Mutational analysis of a nanobody designed against the DisA DAC domain

The target is the DAC domain of the DNA integrity scanning protein DisA from Acetivibrio thermocellus. The nanobody is modelled against a site made up of a helix, the loop that follows it and a neighbouring strand.

Target sequence: DDEIIEVLRMMAPGTSLREGLDNILLARTGALIVIGDSEKVLSLVDGGFYINKDYTPAHIYELAKMDGAIILSKDLKKILYANALLVPDTSIPTAETGTRHKTADRVAKQTGEVVVSISQRRNIITIYMGSRKYILRET

Starting nanobody: EVQLVESGGGLVQPGGSLRLSCAASGFTFRDAVMSWVRQAPGKGLEWIGRINVDGKTYYNPSLKSLVTISRDNSKNTLYLQMNSLRAEDTATYYCARNRLVPGEGGRLRHAPDYWGQGTTVTVSS

The two are predicted to dock like this:
């Protein structure tokens, strides 16, 4: 599927997005990141803060220290929102066991946006898109 | 075009109950956060509550015991059940579609961006 290949390319080693994700992984803070601010995504938000700052690896690293989700613009140029509690439809089935990963899976299925979950404990980055899941290995 | 049409208003005695309906069209109802707001004669708008896409509800603490918001996505309809009505509940009741907006201090909230024309409830003592 050309769509998943494009998503993986935006997170390839050496990209600015991947640098930010790797910094969060090494900091062991965890993260829940949504790429896209469609009406479907924003309708799932409960609380949080308007940020609207340029994306840099340093900015996302600092914002990931807060609980909740970070929402990026689709073009990856802006960090739009942070500290956003995502409340997806819990009737959407998921095979995931951790709360962050369940939320990420459901949001991706419900909205069609790409959702990234970074584990605090397992040192992995997981990408959800629709019903698909892809695990980025540590480089 | 977004349309929200409230109905079910009318005259009710104190202590009575009433269910209001809001028929929605012109947008994908099941994907929208919806709310109810009321305005008593000569007063400002008072938020009643909202219902998220998954059906979870949030209420004005002062009204929580008196109201129940529900939705039927198959009928594109939002409901407001009101119980134990009192004269101070006399108002025009509006259905609203919400969008996420920054509020005071940048704190995000869901706020109405489209309103119906309202339905009037009169509670006569």
């Amino acid at each position: 599927d050309d769509e998943i290949i494009e998503v993986l390319r935006m997170m390839a080693p050496g990209t600015s997005l991947r640098e930010g994700l790797d910094n969060i992984l090494l900091a062991r803070t965890g993260a829940l990141i949504v790429i896209g601010d469609s009406e479907k995504v924003l309708s799932l938000v409960d609380g949080g803060f308007y940020i609207n700052k340029d994306y840099t690896p340093a900015h996302i690293y600092e914002l990931a220290k807060m609980d909740g989700a970070i929402i990026l613009s689709k073009d990856l140029k802006k960090i739009l929102y942070a500290n956003a509690l995502l409340v997806p439809d819990t009737s959407i089935p998921t095979a995931e066991t951790g709360t962050r990963h369940k939320t990420a899976d459901r949001v991706a299925k419900q909205t069609g946006e790409v959702v990234v979950s970074i584990s605090q404990r397992r040192n992995i980055i997981t990408i959800y898109m629709g019903s698909r899941k892809y695990i980025l290995r540590e480089t | 075009e977004v349309q929200l049409v409230e109905s079910g208003g009318g005259l009710v005695q104190p202590g009575g109950s009433l269910r209001l309906s809001c028929a929605a069209s012109g947008f994908t109802f099941r994907d929208a956060v919806m709310s109810w707001v009321r305005q008593a004669p000569g007063k400002g708008l008072e938020w009643i509550g909202r219902i998220n896409v998954d059906g979870k509800t949030y209420y004005n603490p002062s009204l929580k015991s008196l109201v129940t918001i529900s939705r039927d996505n198959s009928k594109n309809t939002l409901y407001l059940q009101m119980n134990s009505l009192r004269a101070e509940d006399t108002a025009t009741y509006y259905c609203a579609r919400n969008r996420l907006v920054p509020g005071e201090g940048g704190r995000l909230r869901h706020a109405p961006d489209y309103w119906g024309q309202g339905t009037t409830v009169t509670v006569s003592s």

All structures and binding effects are computed, not measured, and may be mistaken. Numbering is sequential along each chain and follows no antibody scheme.

In the starting design, binder R50 and Y58 of CDR2 engage target D46. CDR3 pairs its backbone with target G48 and Y50, and CDR1 rests against target K40 and S43.

Mutant 1 combines V33→T and D54→V. Binder V33 in CDR1 lies against target S43, and binder D54 in CDR2 grazes target V87, P88 and D89. The model output is impaired binding relative to the start. The valine settles against target V87 and D89, but the threonine nearly loses target S43, and contacts with target K40 and L42 disappear. Looser packing along the helix may outweigh the gains, and neither mutation is kept.

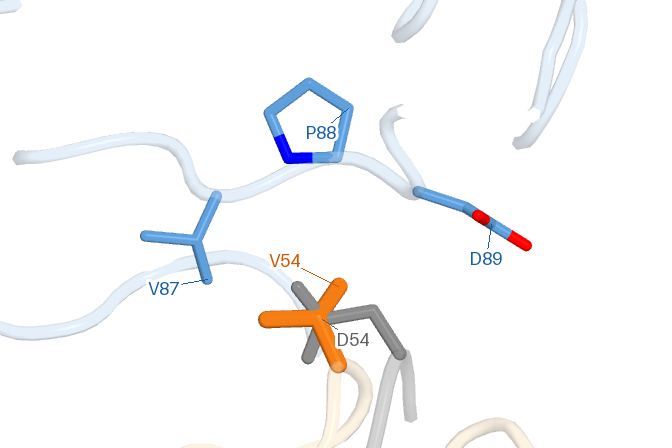
D54→V beside target V87, P88 and D89, with the old side chain gray, the new one orange and target residues blue. Throughout, dashed lines are the polar contacts of just the one model drawn; a bond that most other predictions lack is treated as absent in the text.

Mutant 2 carries L100→W and R107→Q in CDR3. Binder L100 contacts target L42 and V45, while binder R107 lies on target F49 and hydrogen-bonds to target N83. According to the prediction, this variant binds far worse than the start. No reliable pose emerges. Tryptophan may be too large for the leucine's place, or glutamine too short to replace arginine.

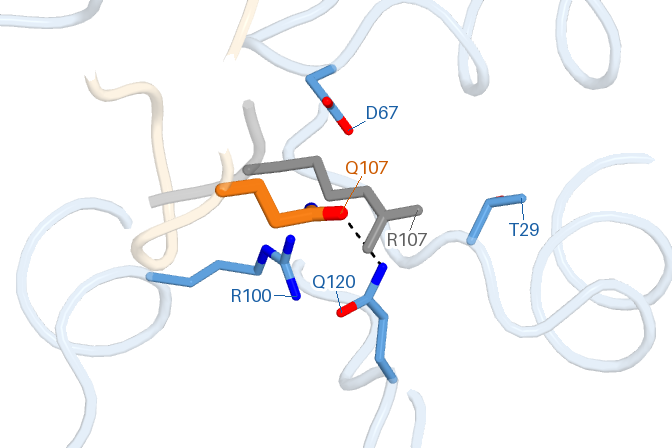
R107→Q, with the old binder overlaid on the new pose, near target T29, D67, R100 and Q120.

Mutant 3 carries R50→Y, D54→Y and R107→Q. Binder R50 forms a salt bridge with target D46, and the other two make the contacts described above. The likely reading of the model is a large loss of affinity. The binder cannot be placed with confidence. Removing the charge pair is a plausible cause, although R107→Q, shared with mutant 2, is also suspect.

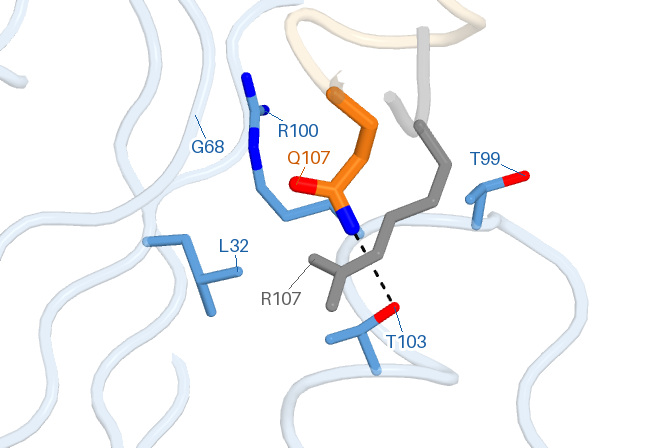
R107→Q, with the old binder overlaid on the new pose, near target L32, G68, T99, R100 and T103.

Mutant 4 combines V53→H in CDR2 with P102→V and G106→L in CDR3. Binder V53 brushes target S43, L44 and Q110. Binder P102 rests on target Y50, to which binder G106 makes a backbone hydrogen bond. The model returns impaired binding. Histidine meets target L44 and bonds to the backbone of target V87, and both CDR3 contacts persist. CDR1, however, loses its packing against target K40 and S43, which may account for the decline.

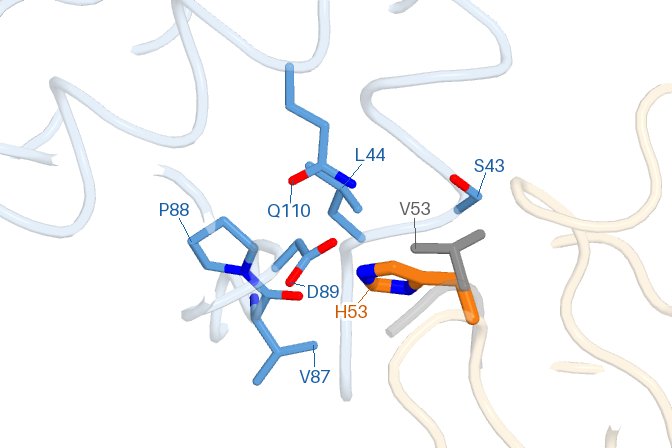
V53→H with target S43, L44, V87, P88, D89 and Q110.

Mutant 5 carries only G106→N, at the glycine whose backbone pairs with target Y50. The prediction has it binding worse than the start. Asparagine keeps the backbone bond and adds contact with the tyrosine, and binder D31 gains a salt bridge to target K40. These contacts do not explain the loss.

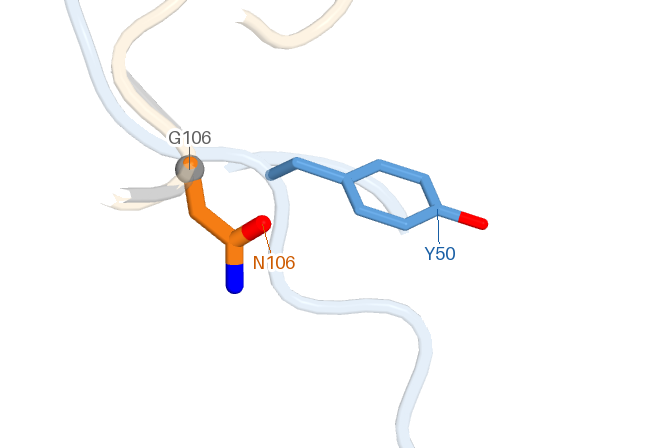
G106→N beside target Y50.

Mutant 6 combines K56→N in CDR2 and N98→D in CDR3, where neither original residue touches the target consistently. A slight loss of affinity is expected. The replacements also stay clear, while binder L108 gains contact with target G47. The more negative net charge may be unfavorable near an acidic site.

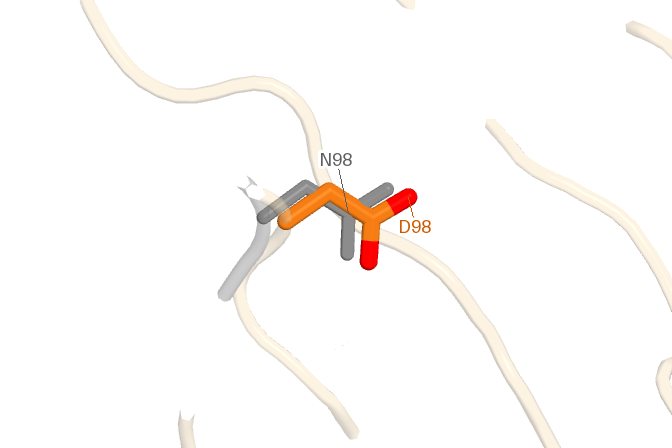
N98→D, with no target residue close enough to draw.

Mutant 7 carries R30→K, at a CDR1 position without a stable target partner. The model output is essentially unaltered binding, so the start remains the best design so far. The lysine sits near the like charge of target K40. Binder V53 gains contact with target S43, while the polar bonds to target D46 and one to target S43 drop out, with no evident net cost.

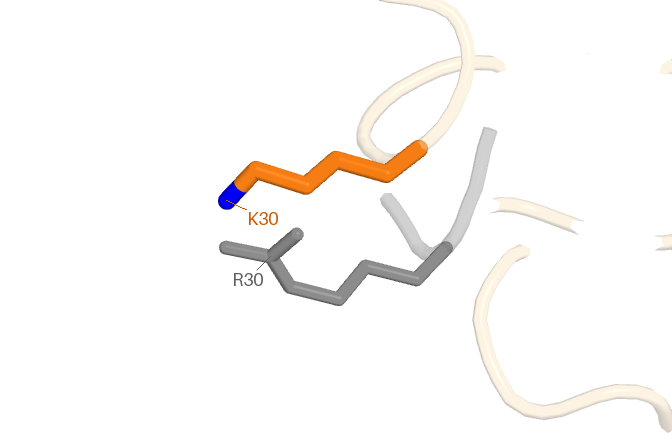
R30→K, with no target residue within drawing range.

Mutant 8 combines D31→E and G105→M. Binder D31 in CDR1 lies against target K40 and bonds through its backbone to target S43, while binder G105 in CDR3 skims target F49. The variant is predicted to bind far worse than the start. Its pose is uncertain. Either longer side chain could disturb the fit, and CDR3 may need the glycine's flexibility.

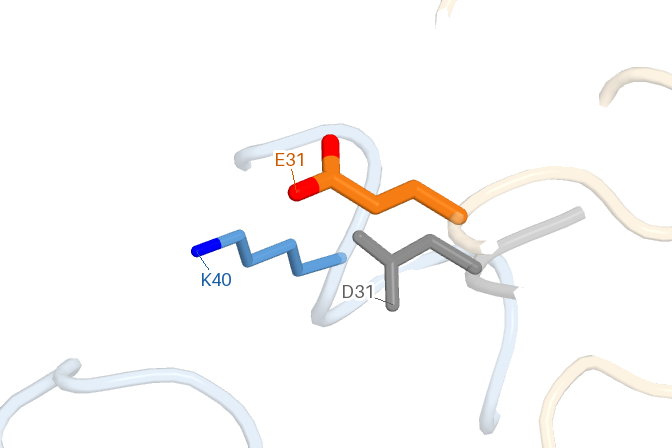
D31→E beside target K40.

Mutant 9 pairs R30→K with D54→A. The arginine has no lasting contact, and the aspartate lightly touches target V87, P88 and D89. The computed result points to a gain in affinity, and both mutations are carried forward. Alanine rests against target D89, binder L108 reaches target G47, and the lysine again lies near target K40. Because R30→K alone is neutral, D54→A probably supplies the gain, perhaps by relieving repulsion between two aspartates.

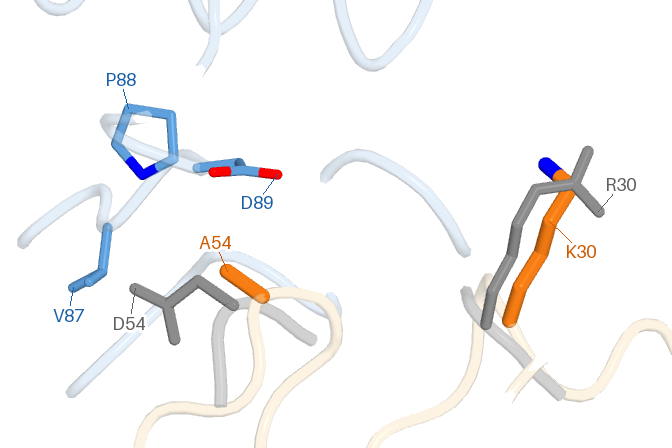
D54→A and R30→K, with target V87, P88 and D89.

Mutant 10 introduces G106→N into this new background, again at the backbone partner of target Y50. The model reports improved binding, and the mutation is kept. Asparagine retains the bond and leans on the tyrosine, just as in mutant 5. The same local contacts thus accompany opposite outcomes, so the effect appears to depend on the surrounding sequence.

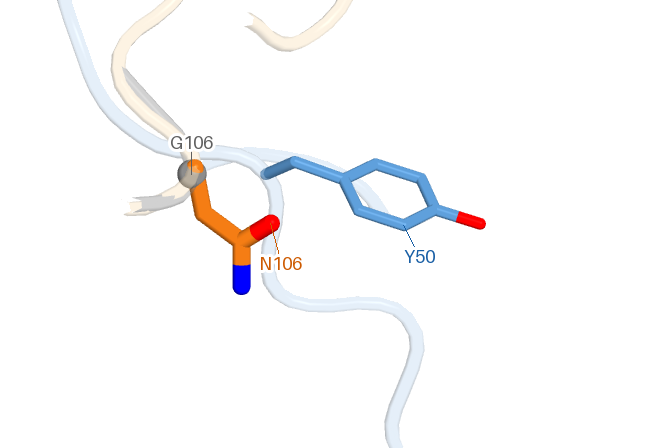
G106→N next to target Y50.

Mutant 11 carries D31→Y, A54→G and N106→G, replacing residues that contact target K40, D89 and Y50, respectively. According to the prediction, it binds worse than the best design so far. Tyrosine still touches target K40. Binder G54 loses target D89, and binder G106 keeps only its backbone bond, so reduced packing is a possible cause.

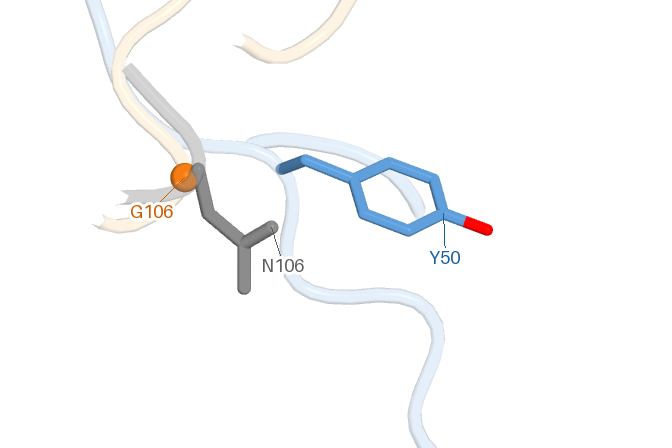
N106→G beside target Y50.

Mutant 12 combines D31→N, R97→N and N106→V. Binder D31 and N106 contact target K40 and Y50, and binder R97, at the base of CDR3, just reaches target E39. The expectation is a large drop in affinity. No dependable pose is found. Removing charges complementary to target K40 and E39 may contribute, but the mutations cannot be separated.

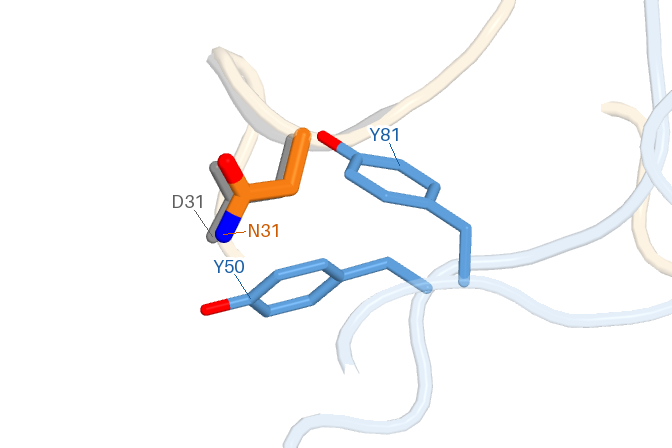
D31→N, with the old binder overlaid on the new pose, near target Y50 and Y81.

Mutant 13 carries V53→P, P102→V and D113→A. Binder V53 only grazes target S43, L44 and Q110, binder P102 rests on target Y50, and binder D113 in CDR3 has no regular partner. The model output is improved binding, and all three are retained. Proline fits against target S43 and L44, and valine maintains contact with target Y50, although binder N106 loses its packing there. Binder N52 now bonds to the backbone of target V87, binder K56 touches the same valine, and binder H110 regains target S43. Proline may set CDR2 in a better shape, and removing an acid may help, but no mutation is isolated.

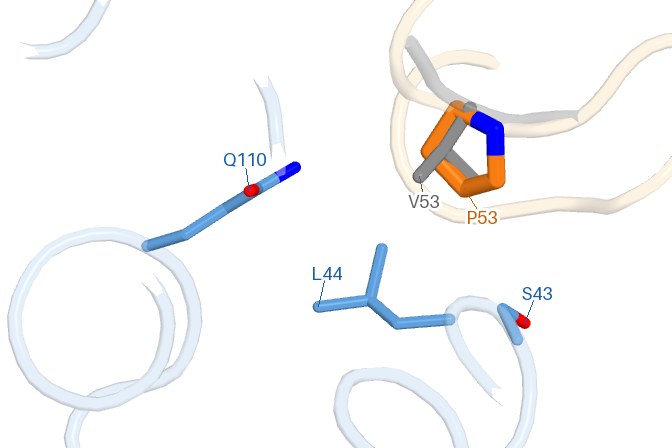
V53→P with target S43, L44 and Q110.

Mutant 14 carries only A54→N, at the alanine that sits against target D89. It is predicted to bind far worse than the best design so far and is discarded. Asparagine bonds to the backbone of target V87 and P88 and contacts target P88 and D89. However, binder N52 and K56 lose target V87, and binder P53 loses target L44. The larger side chain apparently makes its own bonds at its neighbours' expense.

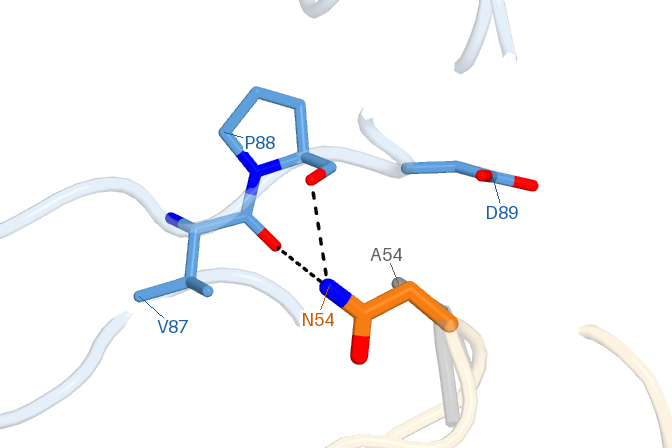
A54→N with target V87, P88 and D89.

The best design overall is mutant 13, which is predicted to bind far better than the start. It carries R30→K, V53→P, D54→A, P102→V, G106→N and D113→A.

Final sequence: EVQLVESGGGLVQPGGSLRLSCAASGFTFKDAVMSWVRQAPGKGLEWIGRINPAGKTYYNPSLKSLVTISRDNSKNTLYLQMNSLRAEDTATYYCARNRLVVGEGNRLRHAPAYWGQGTTVTVSS

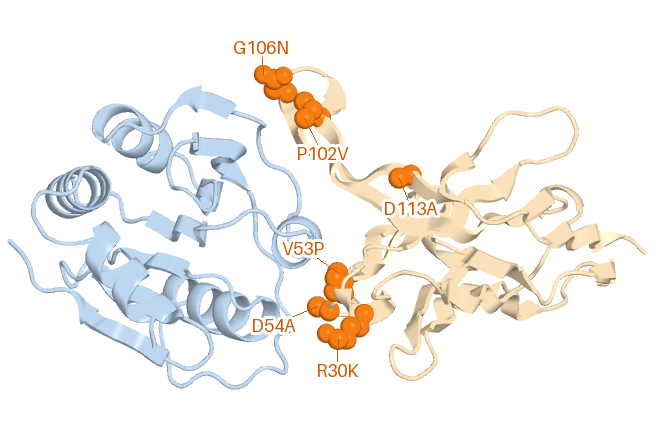
The final complex, with the target pale blue, the binder pale orange and side chains that differ from the start as orange spheres.

Against this target, the predictions favor a CDR3 whose backbone at positions 106 and 108 pairs with target Y50 and G48. Nonpolar binder side chains surround this pairing: L100 on target L42 and V45, V102 on target Y50, and L108 across target G47 to Y50 and Y81. Binder R107 covers target F49, while binder V33 and H110 meet target S43. Complementary polar residues complete the interface, with binder R50 and Y58 at target D46, binder R97 at target E39 and binder D31 at target K40.

In CDR2, the predictions favor compact nonpolar residues: alanine at 54 and, less certainly, proline at 53. Asparagine at binder 106 helps in only one of two backgrounds. The clearest choices to avoid are aspartate or asparagine at binder 54. Replacing binder D31, R50, R97, L100 or R107 also appears risky, although that evidence comes only from combined mutations.